# Designing a minibinder against a DUF6922 domain-containing protein

The target is a DUF6922 domain-containing protein from Echinicola.

Target sequence: MKPIKSNTTYPNLPQRLFWDFDFDKLDWDKSYRTVIERVIERGTKTEWTEMTRYYGKNLIKSTLKNEINYLPKYAIDLVEQNFGLKRTQLKCYKKTQSRHQHWL

Starting binder sequence: GSWTPREQRYVRQIRAAKSRFARRNGISYSQIPPEERRAIVARGLREAGVSEAEVAEIMAFRDRVEDEQRAANR

Predicted complex (target, then binder):
Amino acid sequence: MKPIKSNTTYPNLPQRLFWDFDFDKLDWDKSYRTVIERVIERGTKTEWTEMTRYYGKNLIKSTLKNEINYLPKYAIDLVEQNFGLKRTQLKCYKKTQSRHQHWL
Amino acid sequence: GSWTPREQRYVRQIRAAKSRFARRNGISYSQIPPEERRAIVARGLREAGVSEAEVAEIMAFRDRVEDEQRAANR
Repeated sequence: MKPIKSNTTYPNLPQRLFWDFDFDKLDWDKSYRTVIERVIERGTKTEWTEMTRYYGKNLIKSTLKNEINYLPKYAIDLVEQNFGLKRTQLKCYKKTQSRHQHWL
Repeated sequence: GSWTPREQRYVRQIRAAKSRFARRNGISYSQIPPEERRAIVARGLREAGVSEAEVAEIMAFRDRVEDEQRAANR
């Protein structure tokens, strides 16, 4: 499901988070997985709020559950604290547990 | 921001390497395992004809930027 854009300026997020992308050509709607991952991993609280304004909580939670493959442990902790999700609901956590079991 | 002209060139080279990889492979950044992301950039620089000495400099620059951003969130 695409983000709803009914009232929007594009997200007021800094080039800093996306320094290794062509920021002027970043497609905020197509690249939502990358944007959400970067903001959760590296963003301030204000930047989390801006991400949530643009994408909506439902899309962010669905993306975390079903589409984000990789987050560091501290970011998983933040997701639990801020979105009311348990780490066992996150795709990235399940993938980490699967790799760990495989190697053991 | 405050990057020197040399660092701005490194940023452009890093961006180009990532864009080429994503286009060639039809995948997004979020699908790349984190442990592979660094190596993909280095390979893309070599494929673009960047010397090994300058690849090392560009990758050291990339590592500093990444470390600074991660440290802010630890």

No laboratory measurements stand behind what follows: the structures and the binding outcomes alike are computational predictions.

## V65F

Here V65F is examined, a replacement in the binder's helix 3. Binding to the target is predicted to be greatly diminished by it. In the parent sequence, V65 sits against the target's W19. The larger phenylalanine cannot be placed with any certainty in the model. A likely reason is size: the space that suits valine beside W19 may be too tight for an aromatic ring. V65 stays.

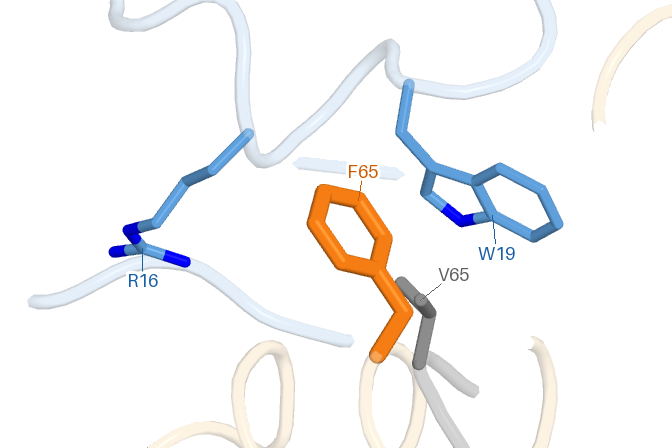
V65F beside the target's R16 and W19, with the old side chain in gray, the new one in orange and the target's residues in blue. Throughout, dashed lines are the polar contacts of just the one model drawn; the discussion ignores those that don't recur across predictions.

## R37L and Q69V

Bearing the R37L and Q69V substitutions, the binder is predicted to bind the target less strongly. R37, in helix 2, forms a salt bridge with the target's E37, and leucine leaves no lasting contact there. Q69, in helix 3, hydrogen-bonds to the target's R42 and to the backbone of R16; valine keeps only the packing against R42. Both changes remove polar interactions, which probably matters, but this variant cannot divide the loss between them. The parent sequence is unchanged.

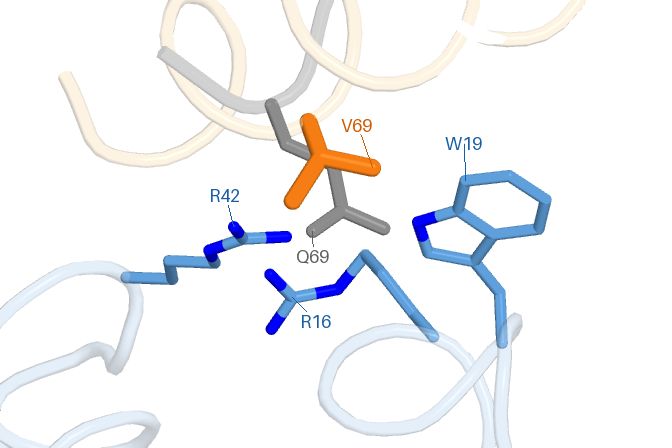
Q69V, drawn with the target's R16, W19 and R42.

## S30Q and Q31D

After S30Q and Q31D, two neighboring loop replacements, the affinity for the target is predicted to be higher. S30 makes only slight contact with the target, mainly around R33, T34 and E37, while Q30 packs against T34. Q31 has slight contact with N69 and Y70; D31 instead forms a salt bridge with the target's R33 and a hydrogen bond to N69. The new negative charge facing an arginine is a plausible source of the gain, though the pair was changed together. Y29 loses its packing on the target's F21 in this model. Both replacements join the parent sequence.

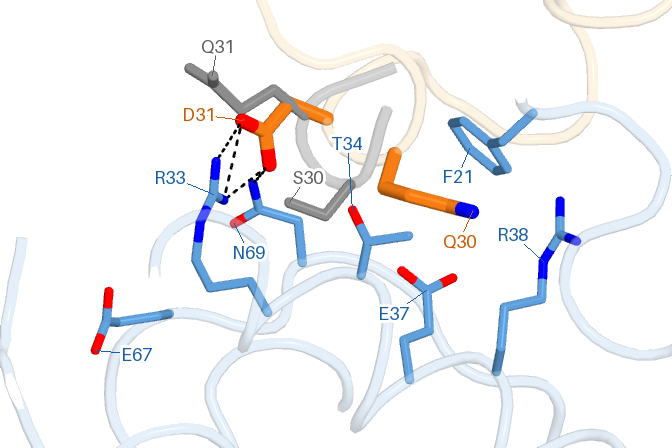
S30Q and Q31D near the target's R33, T34, E37 and N69.

## W3F

The predicted consequence of W3F is essentially preserved binding. W3 lies in the loop before helix 1 and packs against the target's W19, and F3 does the same. An aromatic ring of either size seems to serve here, one aromatic side chain resting against another. With no clear gain, W3 remains in the parent sequence.

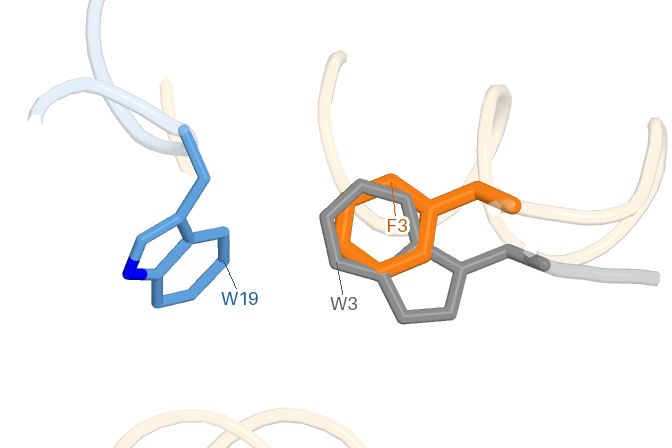
W3F next to the target's W19.

## Q69H

Here Q69H is examined, a second replacement at this helix 3 position. Binding to the target is predicted to be diminished by it. H69 touches more of the target's side chains than Q69 does, packing on R16, W19 and R42, yet it loses the hydrogen bonds to R42 and to the backbone of R16. As with valine, the lost hydrogen bonds are the likely cost, and extra packing does not appear to repay it. Q69 is kept.

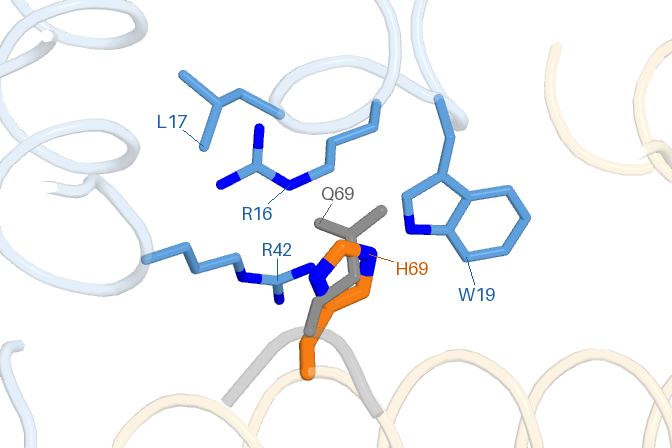
Q69H among the target's R16, W19 and R42.

## P34V

Bearing the P34V substitution, at the start of helix 2, the binder is predicted to bind the target less strongly. Both proline and valine pack against the target's Y70, but with V34 the neighboring P33 no longer does. Reduced nonpolar contact with that tyrosine may explain the drop. P34 stays in place.

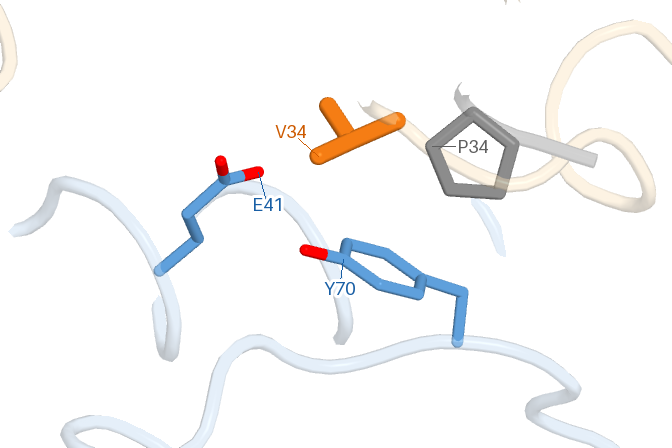
P34V with the target's E41 and Y70.

## R15S and E36Q

After R15S and E36Q, the affinity for the target is predicted to be higher. R15, in helix 1, packs on the target's D20 and F21 and hydrogen-bonds to the backbone of W19 and F21. The much smaller S15 still packs on F21 and hydrogen-bonds to the backbone of D22, while K18 gains packing on F21. A compact polar side chain may simply fit this surface more easily. E36, in helix 2, has no lasting contact with the target before or after replacement, so its share is unclear. Both replacements are carried forward.

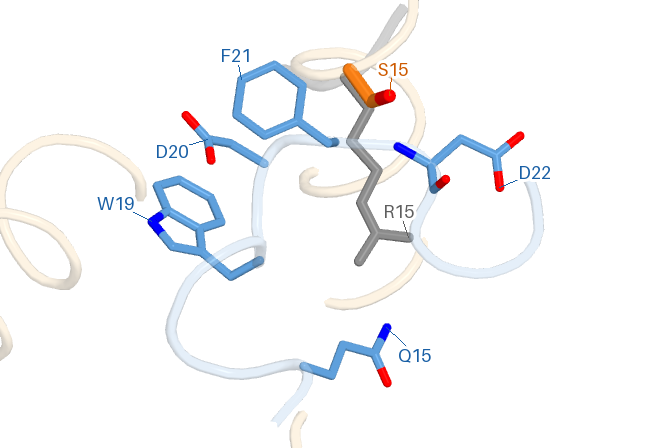
R15S, drawn with the target's W19, D20, F21 and D22.

## I32H and E35H

The predicted consequence of I32H and E35H is weakened binding. I32, in the loop, has slight contact with the target's Y70, and E35, in helix 2, has slight contact with R99. Neither histidine holds a lasting contact. The salt bridge between the binder's D31 and the target's R33 also disappears, and losing that charge pairing is a reasonable explanation. The two replacements were not separated, and neither is kept.

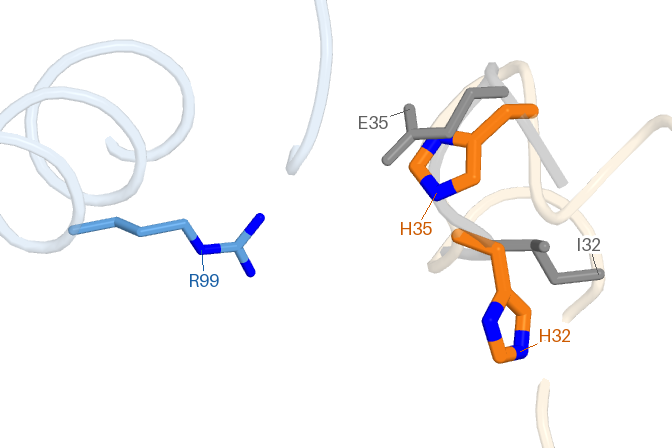
I32H and E35H, with the target's R99.

## W3L and P33Y

Here W3L and P33Y are examined together. Binding to the target is predicted to be greatly diminished by them. Unlike W3 or F3, L3 has no lasting contact with the target's W19. In the loop before helix 2, Y33 gives up P33's packing on Y70 and packs on K95 and R99 instead. Loss of the aromatic partner for W19 probably contributes, but P33Y may share the blame. The parent sequence retains W3 and P33.

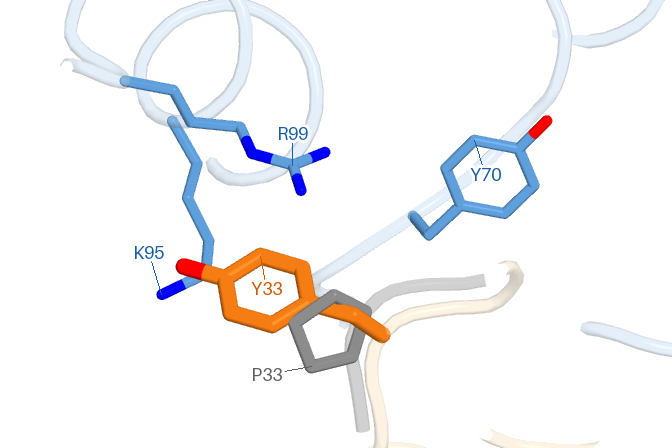
P33Y near the target's Y70, K95 and R99.

## Q30N and E66L

Bearing the Q30N and E66L substitutions, the binder is predicted to bind the target much less strongly. Q30 packs on the target's T34. E66, in helix 3, does more: it packs on W19, hydrogen-bonds to it, and forms a salt bridge with R42, despite sitting close to the like-charged D20. Neither new side chain can be positioned reliably in the model. Leucine cannot replace glutamate's charge or hydrogen bonding, a likely problem, though the variant does not isolate it. Both original residues stay.

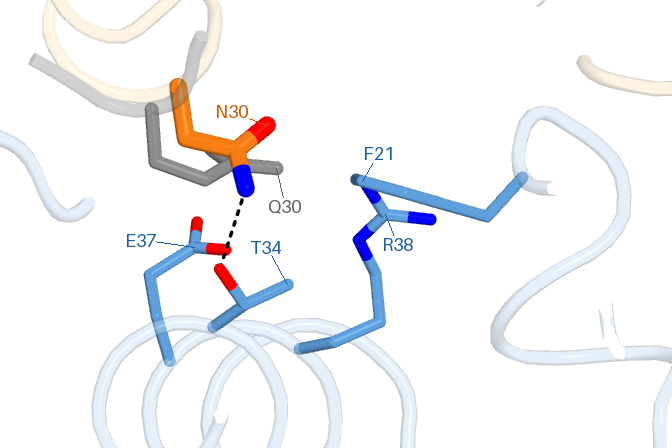
Q30N near the target's F21, T34, E37 and R38.

## Q30S

After Q30S, the affinity for the target is predicted to be about the same. This restores the serine of the starting binder while keeping D31. S30 exchanges the packing on the target's T34 for slight contacts with R33, T34, E37 and Y70, and the binder's R37 regains its salt bridge with the target's E37. These changes may offset each other. The result also hints that Q31D supplied much of the earlier gain made alongside S30Q. Q30 is retained.

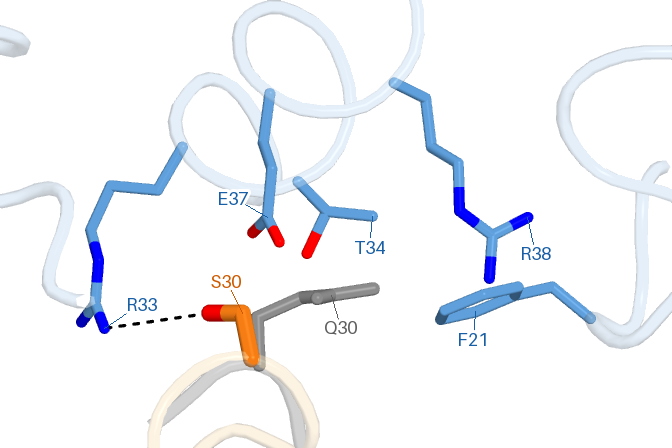
Q30S near the target's R33, T34, E37 and R38.

## S28D and Q30Y

The predicted consequence of S28D and Q30Y is greatly weakened binding. S28, in the loop, has slight contact with the target's R33 and T34, while D28 forms a salt bridge with R33. Y30 trades packing on T34 for packing on F21 and R38, plus a hydrogen bond to R38. K18 loses its packing on F21. The new contacts look favorable, so they do not explain so large a loss; tyrosine's bulk in this loop is one possibility. Neither replacement is kept.

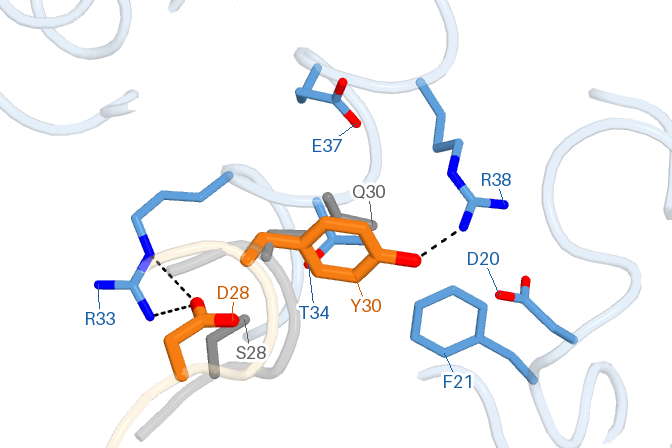
S28D and Q30Y around the target's F21, R33, T34 and R38.

## A39Q

Here A39Q is examined, in helix 2. Binding to the target is predicted to be practically unaffected by it. Neither A39 nor Q39 has a lasting contact with the target, which fits the outcome. Elsewhere, N73 shifts its hydrogen bond from the backbone of the target's R42 to that of E41. A39 stays.

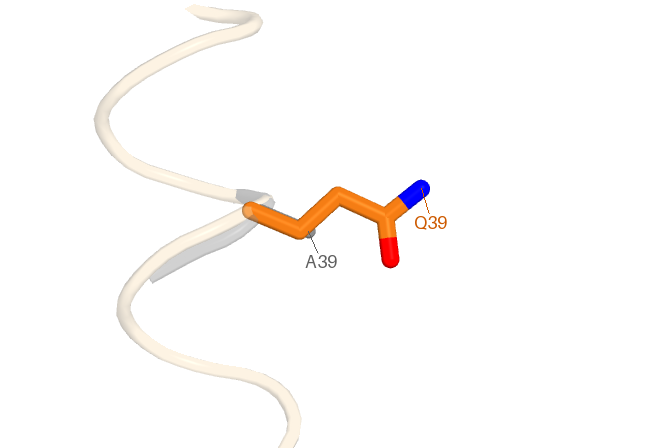
A39Q, with no target residue close enough to be drawn.

## P34I and R70H

Bearing the P34I and R70H substitutions, the binder is predicted to bind the target with roughly unchanged strength. I34 packs on the target's Y70, as P34 does, and adds L71. In helix 3, R70 forms a salt bridge with the target's E41 but sits near the like-charged R42; H70 hydrogen-bonds to E41. Isoleucine may preserve enough nonpolar contact at Y70, but an opposing effect from R70H cannot be excluded. The parent sequence keeps P34 and R70.

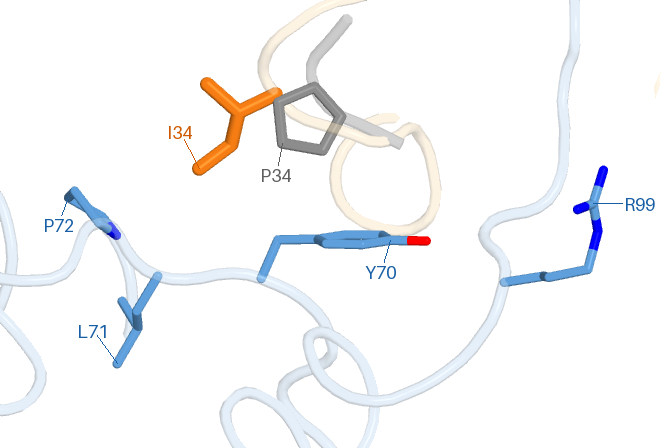
P34I near the target's Y70, L71, P72 and R99.

## Q30S and E66Q

After Q30S and E66Q, the affinity for the target is predicted to be far lower. Q30S alone leaves binding about the same, so E66Q is the probable cause. Q66 retains a hydrogen bond to the target's R42 but loses the salt bridge, along with the packing on W19 and the hydrogen bond to it. Removing glutamate's negative charge beside R42 is the likely weakness. E66 remains, as does Q30.

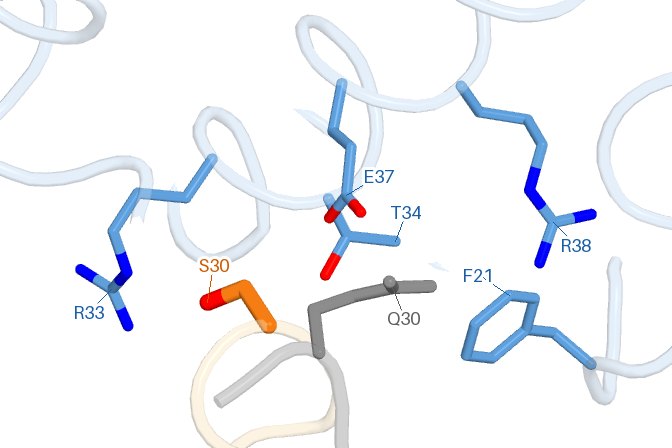
Q30S near the target's R33, T34, E37 and R38.

## I32M and E35D

The predicted consequence of I32M and E35D is weakened binding. M32 has the same slight contact with the target's Y70 as I32, while D35 loses E35's slight contact with R99. The backbone of D31 gains a hydrogen bond to N69. These modest shifts do not clearly explain the decline, and the pair leaves the responsible replacement uncertain. Neither is carried forward.

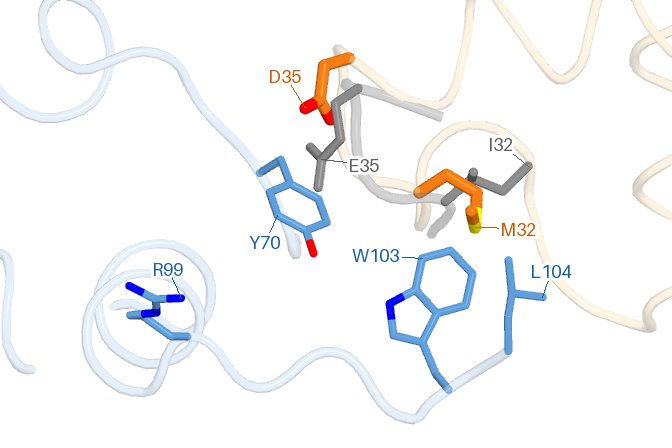
I32M and E35D with the target's Y70, R99, W103 and L104.

## I32W

Here I32W is examined on its own. Binding to the target is predicted to be diminished by it. W32 still has only slight contact with the target's Y70. Nearby, Y29 gains packing and a hydrogen bond with R38, and Q30 packs on R33. The contacts therefore give no direct reason for the loss, though tryptophan's size may disturb the loop. I32 stays.

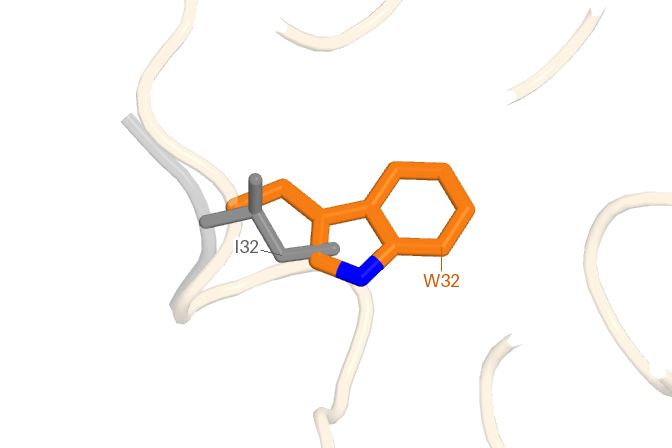
I32W, with no target residue close enough to be drawn.

## K18Q

Bearing the K18Q substitution in helix 1, the binder is predicted to bind the target more strongly. K18 forms a salt bridge with the target's D20 and packs on D20 and F21, but its positive charge lies close to R38. Q18 keeps the packing on D20 and hydrogen-bonds to both its side chain and its backbone. Relief from the like charge of R38 may outweigh the lost salt bridge. K18Q joins the parent sequence.

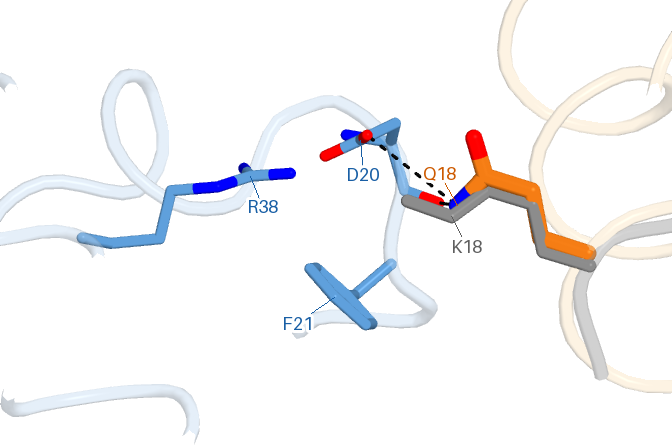
K18Q near the target's D20, F21 and R38.

## The final sequence

The best design overall carries R15S, K18Q, S30Q, Q31D and E36Q, and is predicted to bind far more strongly than the starting binder.

Final binder sequence: GSWTPREQRYVRQISAAQSRFARRNGISYQDIPPEQRRAIVARGLREAGVSEAEVAEIMAFRDRVEDEQRAANR

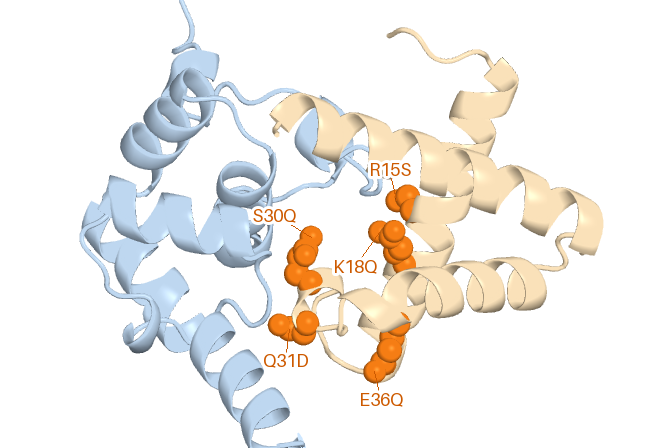
The whole final complex, with the target in pale blue, the binder in pale orange, and the side chains that differ from the start as orange spheres.

## What this target wants from a binder

The predictions favor an aromatic side chain at position 3, against the target's W19, and a compact nonpolar one at position 65 beside it. Position 66 needs glutamate's negative charge near R42; glutamine appears inadequate, and leucine fared badly in a paired variant. At position 69, glutamine's hydrogen bonds look more useful than the packing of histidine or, less certainly, valine.

Around the target's D20 and D22, small or neutral polar side chains suit positions 15 and 18, although the gain with R15S arrived together with E36Q. At position 31, aspartate can pair with R33. Position 30 accepts serine or glutamine, while tyrosine is doubtful there. Prolines at 33 and 34 provide nonpolar contact with Y70; valine at 34 looks weaker, and isoleucine may be tolerated.

What to avoid is bulk in tight places, loss of the charge at position 66, and positive charge near R38. Isoleucine at position 32 is also best left alone, even though its contacts do not show why. A new contact is not a gain in itself: several variants acquire one and are still predicted to bind less strongly.